# Mutating a helical minibinder against a HigA antidote protein

The target is a HigA-family addiction module antidote protein from *Syntrophomonas wolfei*, possibly a single domain of it. All structures and binding outcomes here are predictions from computed models, not measurements.

Target sequence: MSRIKNIHPGEVLNEEFLKPLGITPYALAKEIKVDQTRISEIIRGKRRISPDTAIRLGKYFKTSPQLWLGLQNDFDLEEEILKKRKEFMDIKPQRSAQNRAKKYSMH

Starting binder sequence: MKVSREELFRQLRRAAKVIRSVAEQYGNEELSKGATEFFWAIAKLEAEDPDEEELKELVREVLEFLEKHTDSDYGEYFREFIEFFKEVLQ

Computed backbone of the complex, before any changes:
């Protein structure tokens, strides 16, 4: 099955929040009181959304800062898995943890 | 609910991202508008400390949206989410 594009949280910000509201990256940076470079780099996928930025975005849009932190975490995890899948698959479960997992997964 | 709030929001975010990706790949405007609406709904609902019924209402909306597209060329991308969200509502 073809791989679905891993969307950076900056793309979500730009496509789902800024463009629909007609807000430019410059205007956003001004309104949330950060350097324009921070916003432009986030939108281009070159900079992560930090907790500081997530809180500012949440205040400005009256939405959850957890949205931005979750999107960033999900992006980072998927990117890491794609880069090192074989390496991670070589890690074997710890025996006691494996036994606990079986206990909770039984019918 | 059978799942934690954290896991539910993670799956809702994942679903919205998949809807956006499919919208871009297949040039579908309805999916594109849906992705935007769900990203906003997720972000606002999480900020409002919702109760279980409010969470299930959003889940129902997302599920109904995904089910409208199961018979499409891209419907397979939604199957996992449809199964998950149906289980949440049981």

The 90-residue binder meets the target with three helices. On helix 1, Arg13, Lys17, Arg20, Ser21 and Glu24 face the target's N-terminal region and the helix bearing Leu67, Leu71 and Asp74. On helix 2, Thr36, Phe39 and Trp40 gather around target Glu16, while Ala43, Glu46 and Ala47 lie along target residues 63 to 67. On helix 4, Glu76 and Tyr77 touch target Met1.

Each mutant changes one binder residue in the best design so far and is compared with that design.

## Methionine in place of Ala43

With methionine in place of Ala43, on helix 2, the binder is predicted to bind worse. Alanine lies against target Thr63 and Leu67 and makes a backbone hydrogen bond with Ser64. Methionine reaches target Phe17 but loses that bond, and binder residues 36, 40 and 46 each lose some packing. The longer side chain probably keeps the helix from settling closely.

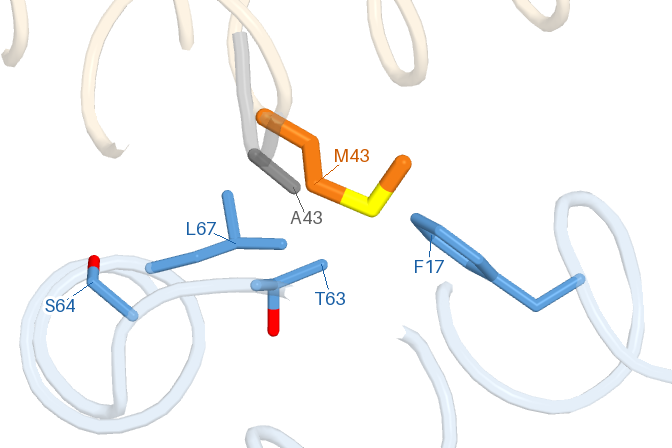
Methionine (orange) in place of Ala43 (gray), with target Phe17, Thr63, Ser64 and Leu67 in blue. In every panel, a dashed line is a polar contact in that particular model; the text goes by what most predictions agree on, which may be fewer bonds.

## Phenylalanine in place of Arg20

Phenylalanine in place of Arg20, on helix 1, leaves predicted binding about the same. Arginine touches target Ile7 and forms a salt bridge with Glu16. The ring gives up the bridge but rests against Ile7, Glu11, Glu15 and Glu16, so broader packing may offset the lost charge pair. Arginine stays.

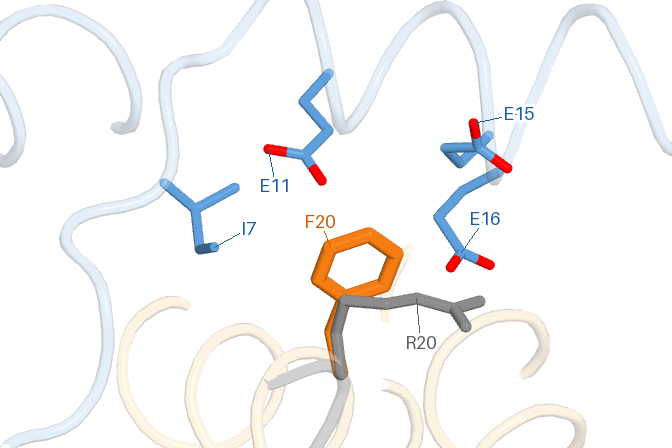
Phenylalanine in place of Arg20, with target Ile7, Glu11, Glu15 and Glu16.

## Leucine in place of Thr36

The predicted effect of leucine in place of Thr36, on helix 2, is neutral. Threonine's hydrogen bonds to target Glu16 give way to packing on Glu16 and Pro20, while binder Arg20 gains salt bridges to target Glu11 and Glu15. The gains and losses appear to cancel, and threonine is retained.

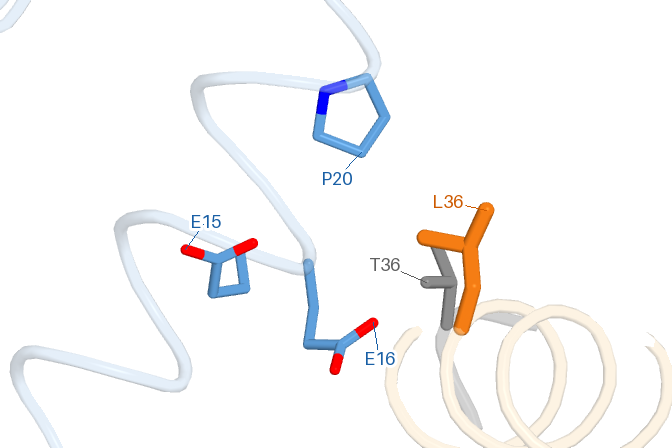
Leucine in place of Thr36, with target Glu15, Glu16 and Pro20.

## Alanine in place of Ser21

Alanine in place of Ser21, on helix 1, is expected to help. Serine touches target Ile4 and hydrogen-bonds to the backbone of Lys5. Alanine loses that bond but contacts both Ile4 and Ile7, and binder Tyr77 gains hydrogen bonding to target Ser2. A small nonpolar group plausibly suits the isoleucines better than a hydroxyl, and alanine also favors a helix. This mutant becomes the best design so far.

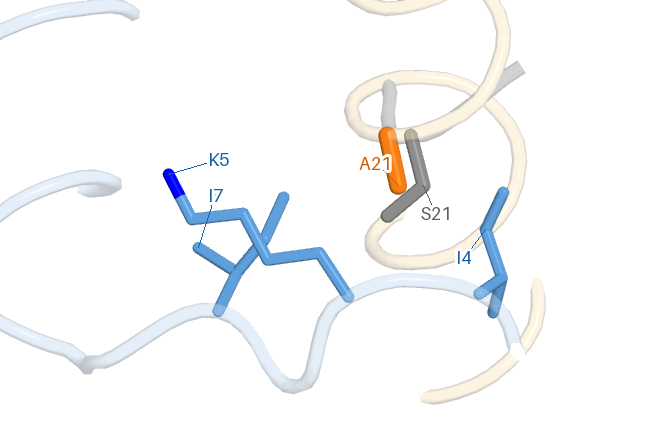
Alanine in place of Ser21, with target Ile4, Lys5 and Ile7.

## Threonine in place of Tyr77

For threonine in place of Tyr77, on helix 4, the predicted effect is negative. Tyrosine spans target Met1 and Ile4 and hydrogen-bonds to Ser2, whereas threonine reaches only Ile4. Binder Glu76 also loses touch with target Met1. The short side chain seems unable to support the target's N-terminus.

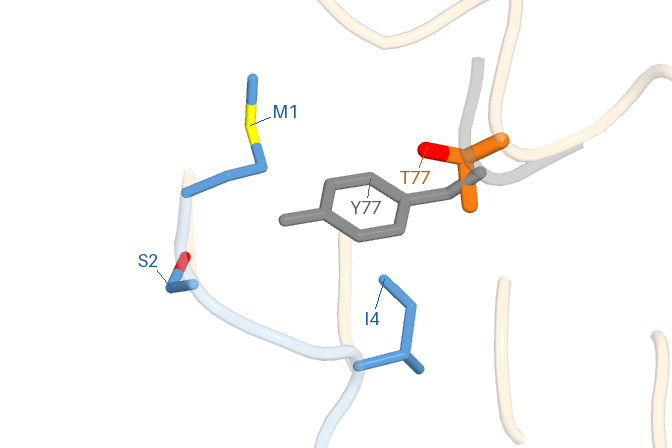
Threonine in place of Tyr77, with target Met1, Ser2 and Ile4.

## Histidine in place of Phe39

Histidine in place of Phe39, on helix 2, is expected to hurt badly. Phenylalanine sits against target Val12, Glu16 and Leu71. The mutant cannot be placed reliably on the target, so its contacts are unknown. A polar ring may be a poor partner for the valine and leucine.

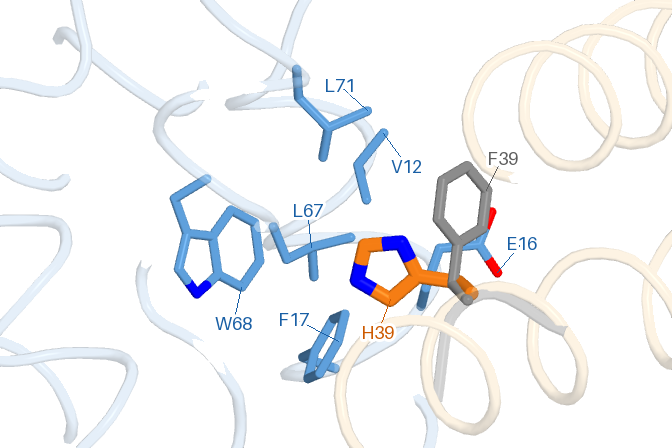
Histidine in place of Phe39, laid onto the earlier design's pose, with target Val12, Glu16, Phe17, Leu67, Trp68 and Leu71.

## Phenylalanine in place of Trp40

The mutant with phenylalanine in place of Trp40, on helix 2, is predicted to bind worse. Tryptophan hydrogen-bonds to the backbone of target Glu16 and covers Phe17, Leu21, Phe61 and Thr63. Phenylalanine has no hydrogen-bond donor on its ring and touches only Glu16, Phe17 and Leu21. Binder Lys17 also loses its bond to target Asn6. Which change matters, if any, is unclear.

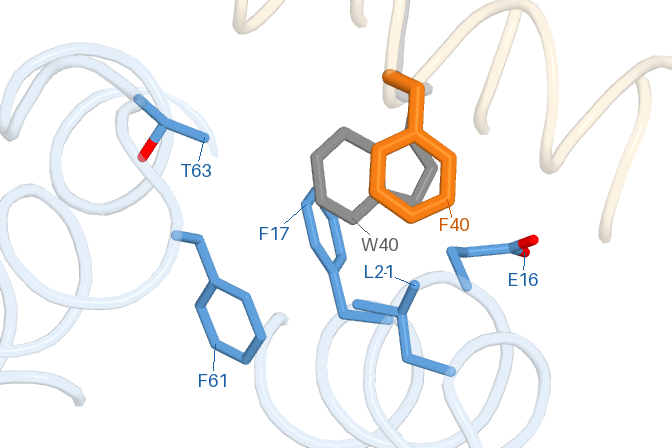
Phenylalanine in place of Trp40, with target Glu16, Phe17, Leu21, Phe61 and Thr63.

## Tryptophan in place of Phe39

Tryptophan in place of Phe39 is expected to hurt. It meets the same target residues, Val12, Glu16 and Leu71, but on helix 1, binder Arg13 loses target Leu67 and binder Lys17 loses target Asn6 and Leu71. The larger ring may displace its neighbors. Together with histidine, this suggests that both size and polarity matter here.

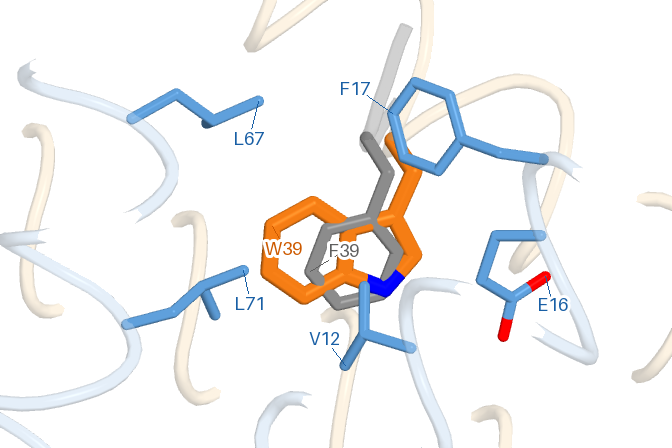
Tryptophan in place of Phe39, with target Val12, Glu16, Phe17, Leu67 and Leu71.

## Aspartate in place of Glu24

With aspartate in place of Glu24, on helix 1, the predicted effect is negative. Glutamate forms a salt bridge with target Lys5 despite lying near the like-charged Glu11. Aspartate, one carbon shorter, loses the bridge and remains near Glu11, apparently keeping the repulsion without the attraction.

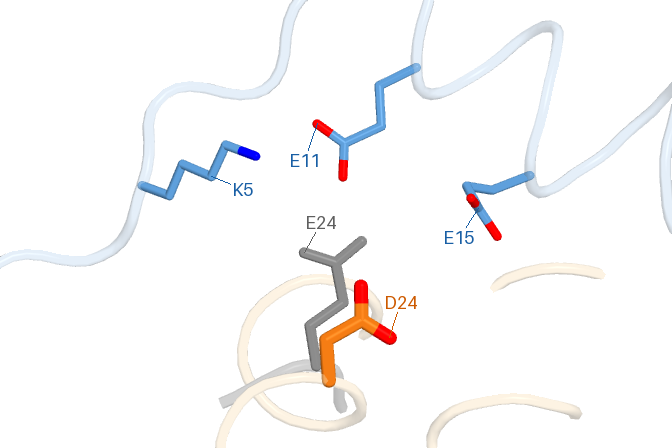
Aspartate in place of Glu24, with target Lys5, Glu11 and Glu15.

## Threonine in place of Trp40

Threonine in place of Trp40 is predicted to bind about as well as the best design so far. It only grazes target Glu16, giving up tryptophan's hydrogen bond and broad packing, while binder Ala43 shifts from target Leu67 to Phe17. The contacts do not explain why threonine is tolerated when phenylalanine is not. Tryptophan stays, although its bulk does not appear essential.

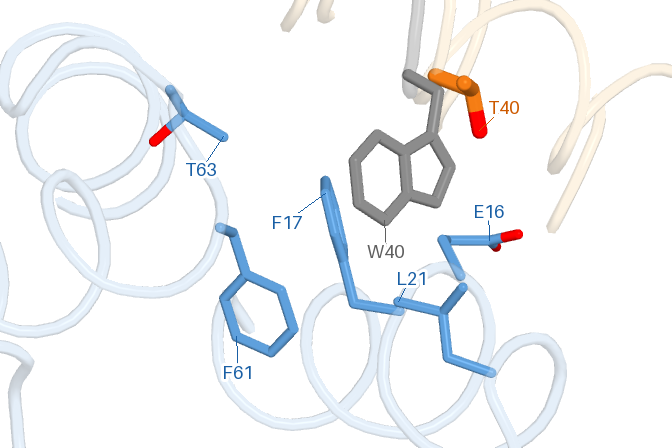
Threonine in place of Trp40, with target Glu16, Phe17, Leu21, Phe61 and Thr63.

## Methionine in place of Glu46

The predicted effect of methionine in place of Glu46, on helix 2, is positive. Glutamate lies against target Ser64 and Gln66 without a salt bridge. Methionine contacts Gln66 and Leu67, probably a better match because it covers a leucine with a nonpolar chain and removes an unpaired charge. Elsewhere some packing is lost, while binder Lys17 gains a hydrogen bond to the backbone of target Ile7. The mutation is carried forward alongside Ala21.

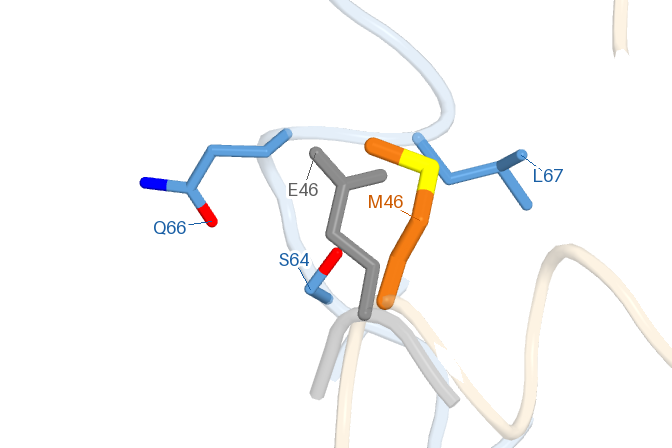
Methionine in place of Glu46, with target Ser64, Gln66 and Leu67.

## Methionine in place of Ala21

With methionine in place of Ala21, the binder is predicted to bind far worse. Alanine fits against target Ile4 and Ile7, but no dependable arrangement emerges for the mutant. Considering serine too, the likely reading is that this position favors a nonpolar side chain only if it is small.

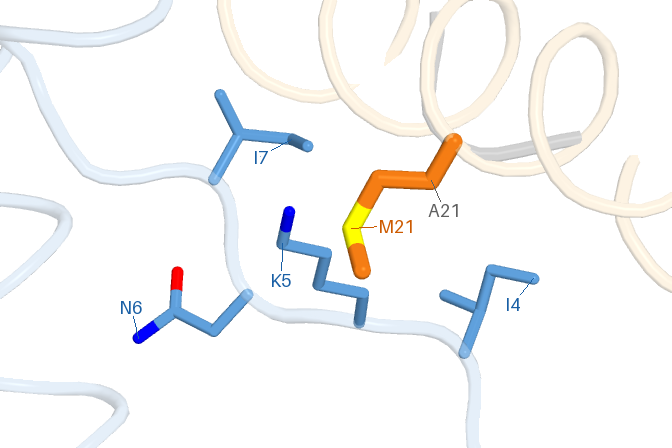
Methionine in place of Ala21, laid onto the earlier design's pose, with target Ile4, Lys5, Asn6 and Ile7.

## Phenylalanine in place of Tyr77

Phenylalanine in place of Tyr77 is expected to make little difference. The hydrogen bonds to target Ser2 disappear, but the ring still covers Met1 and Ile4 and adds Arg3. Since threonine fares worse, the ring seems to matter more than the hydroxyl. Tyrosine is kept.

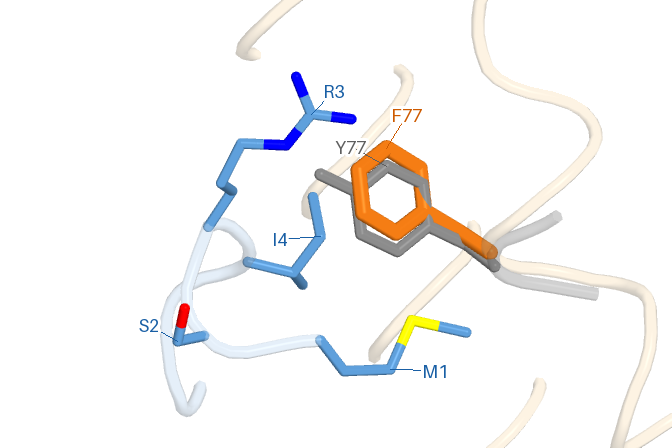
Phenylalanine in place of Tyr77, with target Met1, Ser2, Arg3 and Ile4.

## Leucine in place of Ala47

For leucine in place of Ala47, on helix 2, the predicted effect is strongly negative. Alanine rests on Thr63 in a target loop, whereas the mutant's position on the target is uncertain. As at binder position 43, one turn away, there is probably little room for a larger side chain.

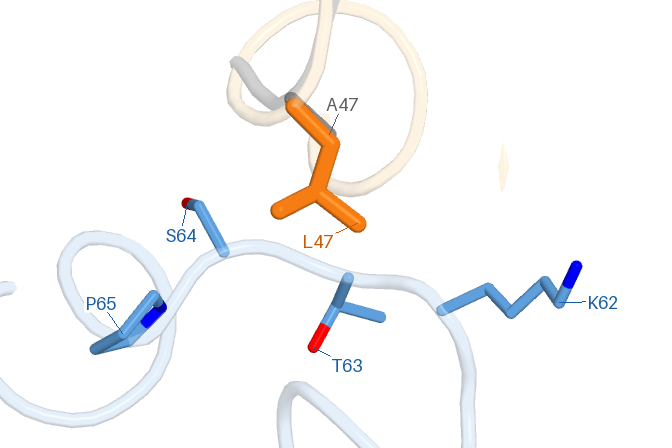
Leucine in place of Ala47, laid onto the earlier design's pose, with target Lys62, Thr63, Ser64 and Pro65.

## Arginine in place of Lys17

Arginine in place of Lys17, on helix 1, leaves predicted binding essentially unchanged. Both hydrogen-bond to target Asn6, touch Ile7 and form a salt bridge with Glu78, although arginine lacks the bond to Ile7's backbone. Either long, positive side chain seems adequate, and lysine remains.

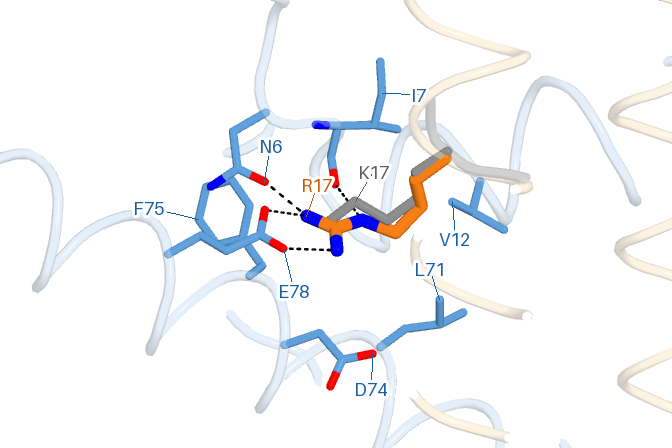
Arginine in place of Lys17, with target Asn6, Ile7, Val12, Leu71, Asp74, Phe75 and Glu78.

## Phenylalanine in place of Arg13

The mutant with phenylalanine in place of Arg13, on helix 1, is predicted to bind much worse. The ring preserves packing on target Gly70 and Leu71 but cannot form arginine's salt bridge with Asp74. Binder Lys17 pairs with that aspartate instead, apparently without making up the loss.

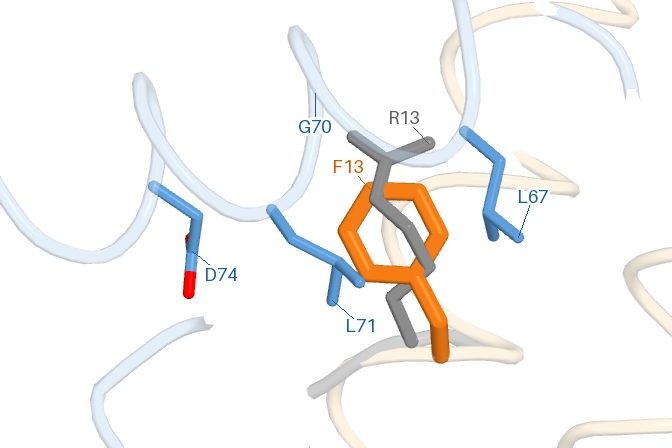
Phenylalanine in place of Arg13, with target Leu67, Gly70, Leu71 and Asp74.

## The final design

The best design overall has alanine in place of Ser21 and methionine in place of Glu46. It is predicted to bind far better than the starting design, and its interface is modelled with confidence.

Final binder sequence: MKVSREELFRQLRRAAKVIRAVAEQYGNEELSKGATEFFWAIAKLMAEDPDEEELKELVREVLEFLEKHTDSDYGEYFREFIEFFKEVLQ

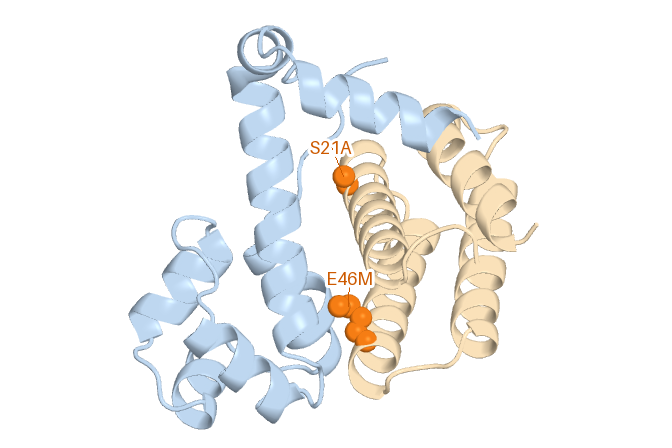
The final complex, with the target in pale blue, the binder in pale orange and the side chains that differ from the start as orange spheres.

## What this target wants from a binder

The predictions favor a close nonpolar fit supported by well-placed charges. On the binder, they favor phenylalanine at 39 against target Val12, methionine at 46 against target Leu67, and an aromatic ring at 77 against the target's N-terminus. Alanine suits positions 21, 43 and 47, where the helices approach the target closely.

The favored charges are arginine at binder position 13 for target Asp74, lysine or arginine at 17 for target Glu78, and glutamate at 24, long enough to reach target Lys5. Binder positions 20 and 36 tolerate the nonpolar replacements tried, and 40 accepts tryptophan or threonine, though phenylalanine is disfavored.

The changes most worth avoiding, according to the predictions, are added bulk at the close-fitting alanines, a polar or oversized ring at 39, and loss of the positive charge at 13.